Engineer: Our starting design is a 92-residue minibinder against a histidine kinase from Eubacteriales.

Target, possibly a single domain: MIIINKGNIWDNIVEDIKEKTEELENSNNELRALNCTIVHEIKAPVRAIDGYARIFIEDYAQQVNVDGINLINNIRNICSDTLLLINKLLDYIKFAEVESTKELINLELLIKSTFDELLFGYTDEKKIHLQFEGKLPSILGDNILMKQVIINIISNSLKFTHNKEVAVITVGYTFENNENIFYIKDNGVGFDMKFSERLFGIFERMHSDSEFEGSGVGLAIVKKLINKLGGRVWIIGEVGKGACTYFTIREDNILK

Starting binder: GLSIAQRFALGLLDRLIEAIDSIPHPVIQRYRSLFVAPLELQKRVVLGEITQEEANDLQDEFLRRAREDGDFDDDDPFFRAARDIHRERRRR

Co-folded model of the target and the binder:
């Protein structure tokens, strides 16, 4: 058996183990804090929706027929089931190892497949076109989270082009100021840039959507997801001309 | 035209889908379809495109296909919970 000088090597190994153990404990504590925050952030909007349904029944039951009341009562049952399912999933996560792994993502294929999925069951005669400006680089990222980003951006573009005879969604990539910038542009109704902070849902994202039916705009979600992946997101729009959502991907996650 | 109750119900259902989609947790998003499929079917009921019984039948078919396609195992306790919740609602 070869005996290595244990003085310096052993002390270095012990210190390295201590550092990695502390790093793991800190990461685990951050995950626990994040999970607790996520639980409260998820249940609150579902409980708010249930509360709105209850208020509707209490205040407006005399103004709608039984079928209308049954529709709203069914929403309350769905809220209850959703909360139950959320609780059971969170219990399952407590006892399962959760991994978020980077994998190679072909963004063009992901965007195209997501677009096709969102159009499934579309019955309008409206023409909707997806086009790409140039070639998109592949990225390393979490496929599930990136798909959610794409769903939210494209869903917004579909909603805000609803009244267009021909809807066009344009996807591209550029490299500027040492940043890898992806963009998804639509020819929809657009917006006045003075309201751009409302689009990120800072205060009343669920309640201030009377002009954007059923939306909230979903950009608070996009911002949260992109920030988790180490990027940033912004939007530029012009009333009557459309909107363009931009997000960045870290350089070490771009494969050219 | 859509009645006031129909428009209100659709708005609430859209907000539920948005709340689920806002969760930045990969495990929760893996099970997204179990949360969202019944919501999308309920939107079709509110729109009058299908009956509640037809929506229940389509949900049964969704759960059967999700198992057969390998999206979820029968032994997955969360997939079992989703099936049990659907079955209990159907009986009510």
């Amino acid at each position: 058996m070869i005996i290595i000088n244990k003085g310096n090597i052993w002390d270095n190994i012990v210190e390295d183990i201590k550092e990695k153990t502390e790093e793991l404990e800190n990461s685990n504590n951050e995950l626990r804090a994040l999970n607790c925050t996520i639980v409260h952030e998820i249940k609150a909007p579902v409980r708010a929706i249930d509360g709105y349904a209850r208020i509707f029944i209490e205040d407006y039951a005399q103004q709608v027929n039984v079928d209308g009341i049954n529709l709203i009562n069914n929403i309350r049952n769905i809220c209850s089931d959703t909360l139950l399912l959320i609780n059971k999933l969170l219990d399952y996560i407590k006892f399962a190892e959760v991994e978020s792994t980077k994998e190679l993502i072909n963004l063009e294929l992901l965007i195209k497949s997501t677009f096709d999925e969102l159009l499934f069951g579309y019955t309008d005669e409206k023409k909707i076109h997806l086009q790409f400006e140039g070639k998109l680089p592949s990225i390393l990222g979490d496929n599930i989270l990136m798909k959610q980003v794409i769903i939210n951006i494209i869903s917004n573009s579909l909603k805000f082009t609803h009244n267009k005879e021909v809807a066009v969604i344009t996807v591209g990539y550029t490299f500027e100021n040492n940043e890898n910038i992806f963009y998804i542009k639509d020819n929809g109704v657009g917006f006045d840039m003075k309201f751009s902070e409302r689009l990120f849902g800072i205060f009343e994202r669920m309640h201030s959507d009377s002009e954007f039916e059923g939306s909230g705009v979903g950009l608070a979600i996009v911002k949260k997801l992109i920030n988790k992946l180490g990027g940033r997101v912004w939007i530029i729009g012009e009333v009557g001309k459309g909107a363009c959502t931009y997000f960045t991907i870290r350089e070490d996650n771009i494969l050219k | 035209g859509l009645s006031i109750a129909q428009r209100f119900a659709l708005g609430l259902l859209d907000r539920l889908i948005e709340a689920i989609d806002s969760i930045p947790h990969p495990v929760i998003q893996r099970y997204r379809s179990l949360f969202v499929a019944p919501l999308e079917l309920q939107k079709r009921v509110v729109l009058g495109e299908i009956t509640q019984e037809e929506a229940n039948d389509l949900q049964d078919e969704f759960l059967r296909r999700a198992r057969e396609d390998g999206d979820f195992d029968d032994d997955d306790p969360f997939f079992r919970a989703a099936r049990d919740i659907h079955r209990e609602r159907r009986r009510r």

How does it sit?

Analyst: Every structure and binding effect here is inferred by computation, not observed. The binder's first helix lays Phe8, Leu12 and Leu16 along a hydrophobic target surface that includes Ile49, Phe56 and Ile75. Its second helix sets Phe35 against target Leu85 and Ile86. From its fourth, Phe78 meets target Leu85 and Leu89, while Arg89 and Arg92 form salt bridges with target Asp81.

Engineer: With that as the parent sequence, the first step puts asparagine in place of Ala5 and phenylalanine in place of Leu34. What happens?

Analyst: The pair is expected to reduce affinity. Binder position 5 still rests on target Gly68, and position 34 still only grazes target Leu85. A polar amide may suit the spot beside glycine less than a methyl does, but the substitutions cannot be judged separately.

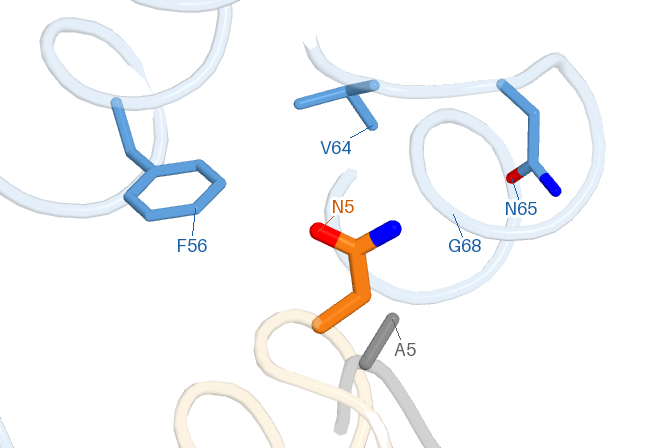
Asparagine (orange) in place of Ala5 (gray), with target Phe56, Val64, Asn65 and Gly68 in blue. Each close-up shows one of several predicted models, with close polar atoms joined by dashes; the text goes by what most predictions agree on, which may be fewer bonds.

Engineer: And glutamate in place of Asp21?

Analyst: Predicted affinity stays about the same, so the parent sequence stands. The binder shifts, but neither acid keeps hold of the target from this first-helix position.

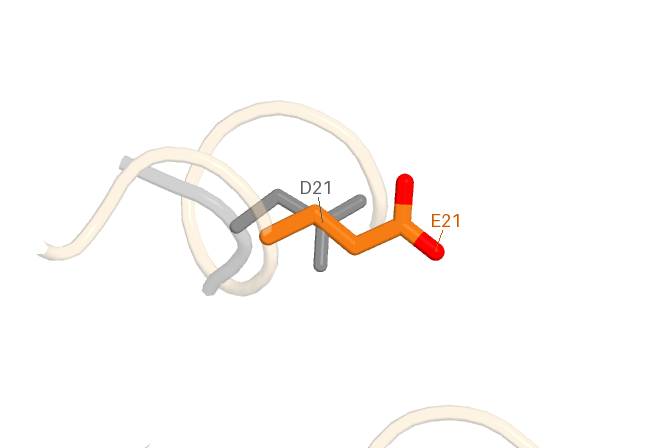
Glutamate in place of Asp21, with the old binder laid onto the new pose and no target residue near enough to draw.

Engineer: What about glutamate in place of Phe78?

Analyst: The modelled interface deteriorates sharply. The ring lies against target Leu85 and Leu89, whereas the glutamate variant cannot be placed reliably at all. Burying a charge among leucines is probably too costly.

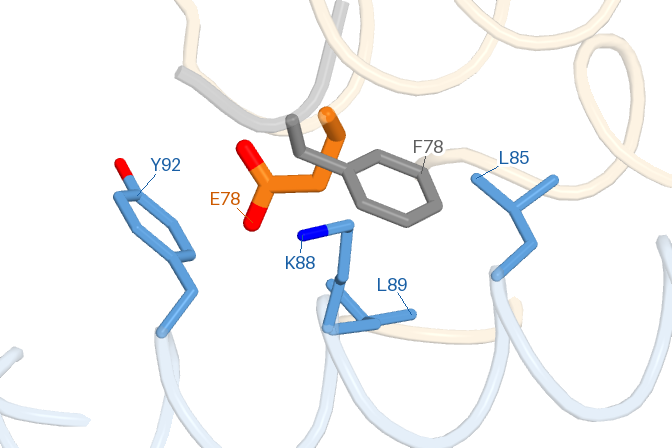
Glutamate in place of Phe78, laid onto the earlier pose beside target Leu85, Lys88, Leu89 and Tyr92.

Engineer: How does isoleucine in place of Ala19 fare?

Analyst: It is expected to enhance affinity and joins the parent sequence. Alanine, on the first helix, touches target Pro45; isoleucine also reaches target Ile42. The larger side chain likely covers hydrophobic surface that a methyl leaves open.

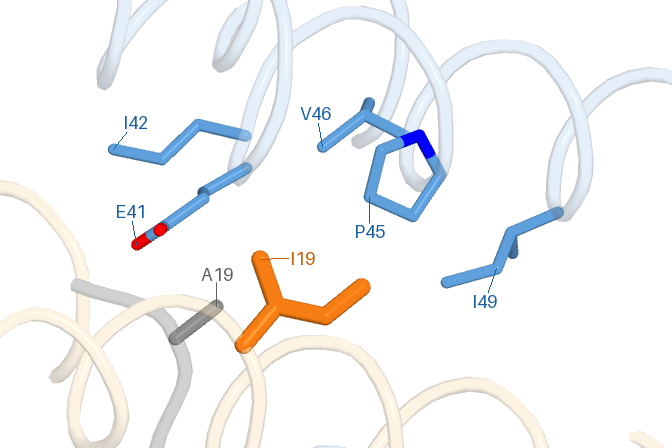
Isoleucine in place of Ala19, with target Glu41, Ile42, Pro45, Val46 and Ile49.

Engineer: What follows from methionine in place of Phe8, together with glutamate in place of His25?

Analyst: A large drop in predicted affinity. Methionine keeps target Phe56 and Ile72 but loses the ring's contact with target Tyr52. In the binder's loop, histidine leans on target Leu34, while glutamate finds no lasting partner. Either loss, or both, could be responsible.

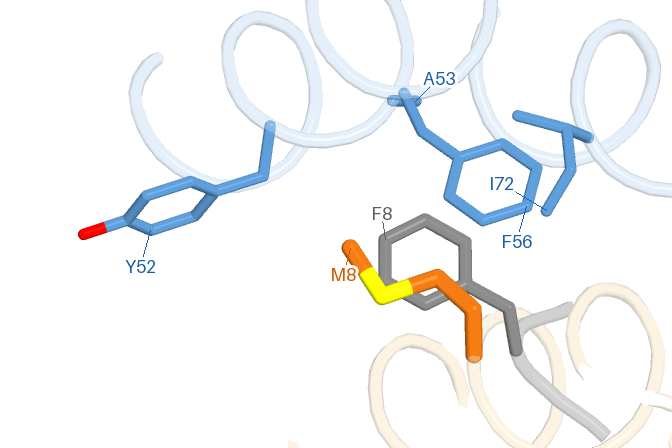
Methionine in place of Phe8, with target Tyr52, Ala53, Phe56 and Ile72.

Engineer: And valine in place of Ala9?

Analyst: This is expected to reduce affinity greatly. Alanine sits against target Ile75; valine instead meets target Leu71 and Ile72. The binder moves, and target Ala53 trades binder Leu12 for Phe8. The branched side chain seems too bulky to let the first helix settle as before.

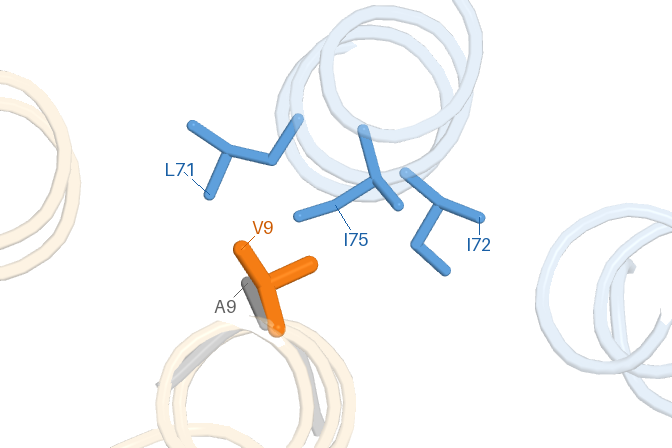
Valine in place of Ala9 near target Leu71, Ile72 and Ile75, with the old binder laid onto the new pose.

Engineer: The next step puts serine in place of Ile23. With what result?

Analyst: The modelled interface improves, and serine is carried forward. Isoleucine in this loop presses on target Ile42, which serine only brushes. The pose changes too, but the contacts do not explain the gain.

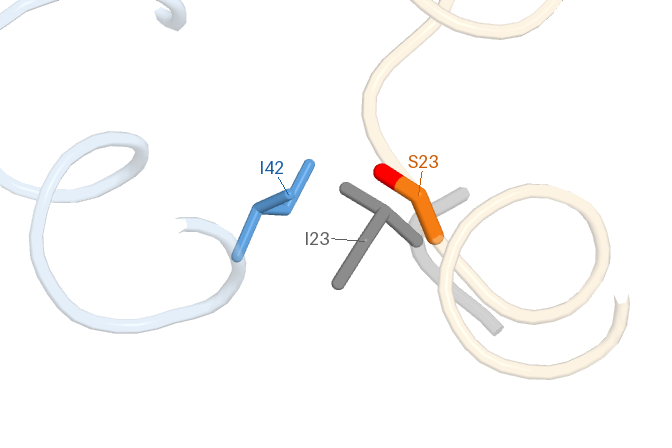
Serine in place of Ile23 near target Ile42, with the old binder laid onto the new pose.

Engineer: What about methionine in place of Leu16 plus isoleucine in place of Phe78?

Analyst: Together they are expected to enhance affinity, and both enter the parent sequence. As the binder repositions, methionine keeps target Ile49 and Cys79, gives up Val46 and reaches the target's Ile78 and Thr82. The new isoleucine retains target Leu85 and Leu89 and adds Lys88 and Tyr92, although binder Ile28 leaves target Ile42. A flexible chain and a compact branched one may fit these surfaces more closely, but neither earns the credit alone.

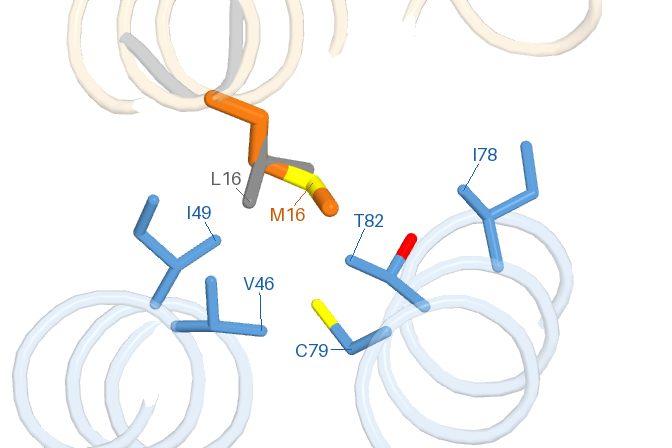
Methionine in place of Leu16 near target Val46, Ile49, Ile78, Cys79 and Thr82, with the old binder laid onto the new pose.

Engineer: And threonine in place of Val27?

Analyst: Expected affinity hardly changes, so valine stays. From the second helix, valine touches target Leu34, Leu89 and Ile93; the similarly shaped but more polar threonine keeps only Leu89. Binder Ile28 regains target Ile42, which may compensate.

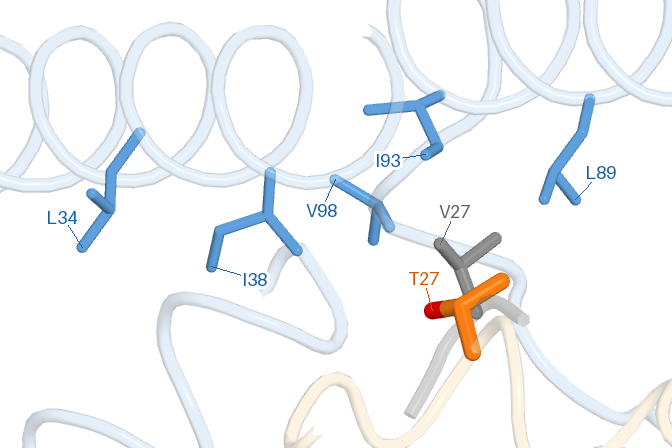
Threonine in place of Val27, with target Leu34, Ile38, Leu89, Ile93 and Val98.

Engineer: How does serine in place of the binder's Ile78 fare?

Analyst: The modelled interface deteriorates. Serine loses target Lys88 and Tyr92 and scarcely reaches Leu85 and Leu89. The shifted binder gains contacts through its His25, Ile28 and Phe35, apparently too little to compensate. Taken with the glutamate result, this suggests that position 78 needs hydrophobic bulk.

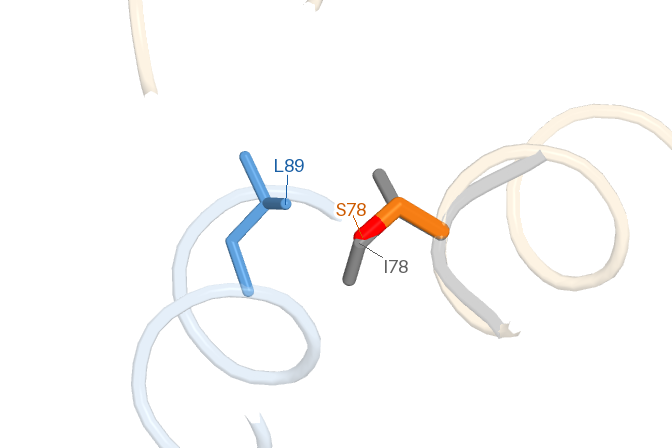
Serine in place of binder Ile78 near target Leu89, with the old binder laid onto the new pose.

Engineer: What does lysine in place of Gln6 do?

Analyst: It leaves predicted affinity much as it is, and is not kept. Either side chain merely skims target Leu71 from the first helix, so probably little depends on it.

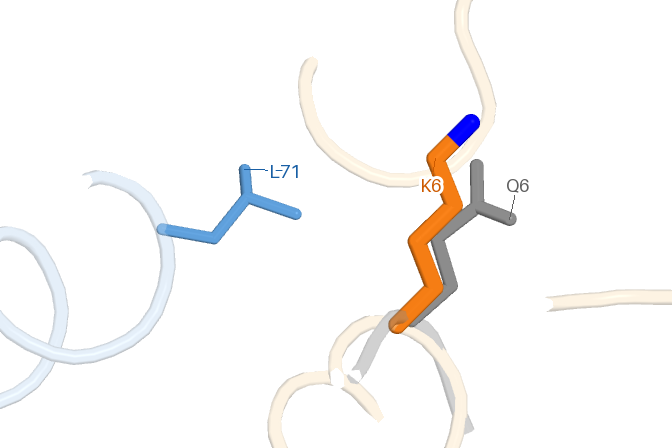
Lysine in place of Gln6 near target Leu71, with the old binder laid onto the new pose.

Engineer: And tyrosine in place of Arg30?

Analyst: The modelled interface is about as good as before, and arginine remains. That second-helix arginine has no stable partner, whereas tyrosine lies against target Asn143, Ile144 and Lys147, with a backbone hydrogen bond to that lysine. Binder Ser33 also meets target Glu117, and binder Asp71 hydrogen-bonds to target Ser113. A wider footprint need not raise predicted affinity.

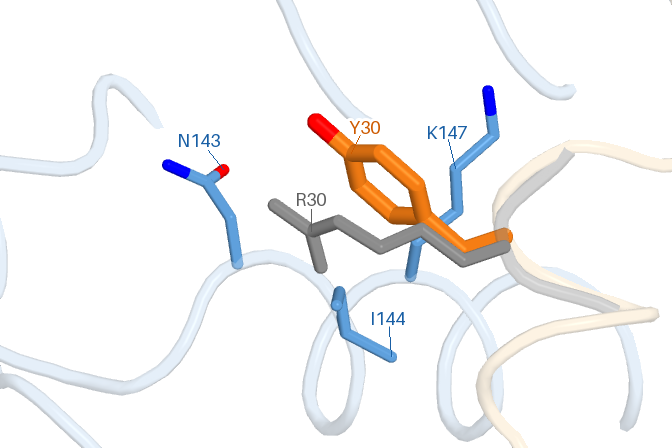
Tyrosine in place of Arg30 near target Asn143, Ile144 and Lys147, with the old binder laid onto the new pose.

Engineer: What about lysine in place of Arg15?

Analyst: No real change in affinity is expected, and the parent sequence holds. Both first-helix residues rest on target Ile49, presumably through the hydrocarbon stretch of their side chains.

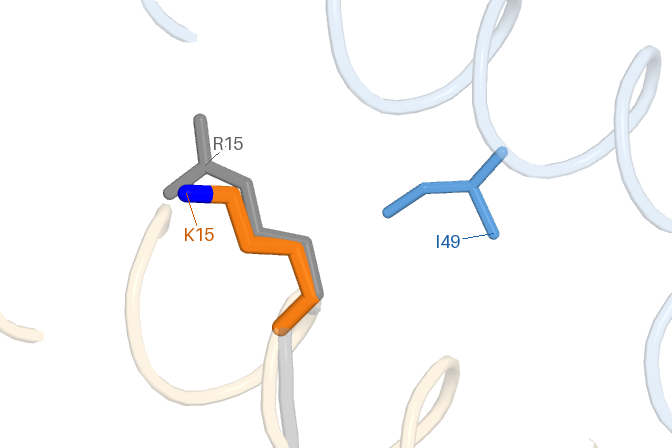
Lysine in place of Arg15 near target Ile49, with the old binder laid onto the new pose.

Engineer: And phenylalanine in place of Tyr31?

Analyst: The modelled interface holds roughly level, so tyrosine stays. Either ring meets target Leu89 from the second helix, and with phenylalanine, binder Ile28 picks up target Ile42. The hydroxyl appears dispensable.

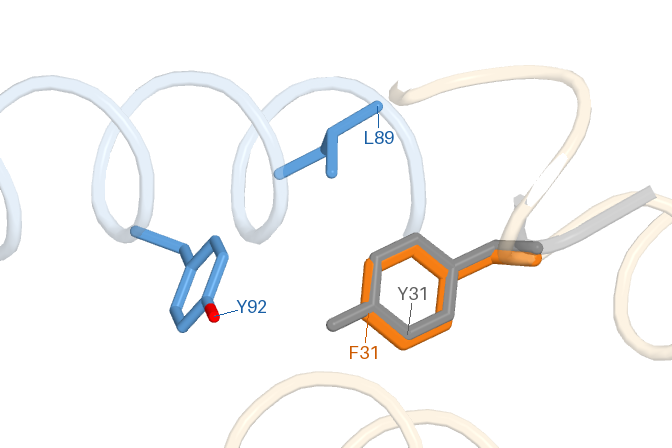
Phenylalanine in place of Tyr31, with target Leu89 and Tyr92.

Engineer: Which design comes out best overall?

Analyst: The one with methionine in place of Leu16, isoleucine in place of Ala19, serine in place of Ile23 and isoleucine in place of Phe78. Its interface is confidently modelled, and its predicted affinity is far better than the starting design's.

Final binder: GLSIAQRFALGLLDRMIEIIDSSPHPVIQRYRSLFVAPLELQKRVVLGEITQEEANDLQDEFLRRAREDGDFDDDDPIFRAARDIHRERRRR

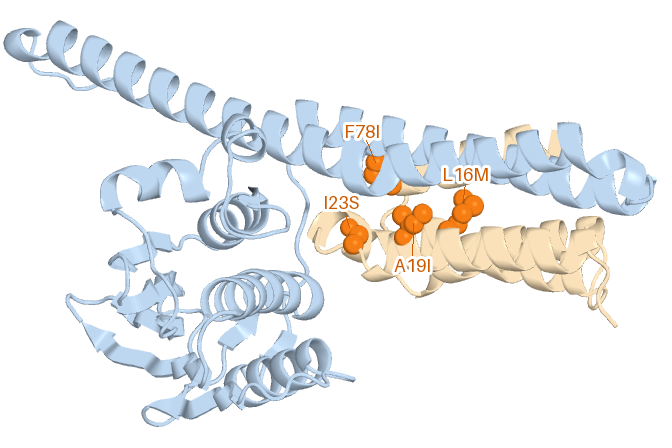
The final complex, with the target pale blue, the binder pale orange and the substituted side chains as orange spheres.

Engineer: So what does this target want from a binder?

Analyst: The predictions favor hydrophobic side chains sized to fit its helices. On the binder's first helix, that means a small alanine at 9 against target Ile75 and a larger isoleucine at 19 against target Ile42 and Pro45. An aromatic ring at 8 and methionine at 16 also look suitable, though that evidence comes from paired substitutions. Binder position 78 calls for a substantial nonpolar residue over target Leu85 and Leu89. Binder Leu12, Phe35 and Ile85 add packing, and Arg89 pairs with target Asp81, but no step tests them. In the loop, serine is favored over isoleucine at 23, while positions 6, 15, 21, 27, 30 and 31 tolerate the alternatives tried.

The predictions disfavor extra bulk at 9, an acidic or small polar residue at 78, methionine at 8 combined with glutamate at 25, and asparagine at 5 combined with phenylalanine at 34.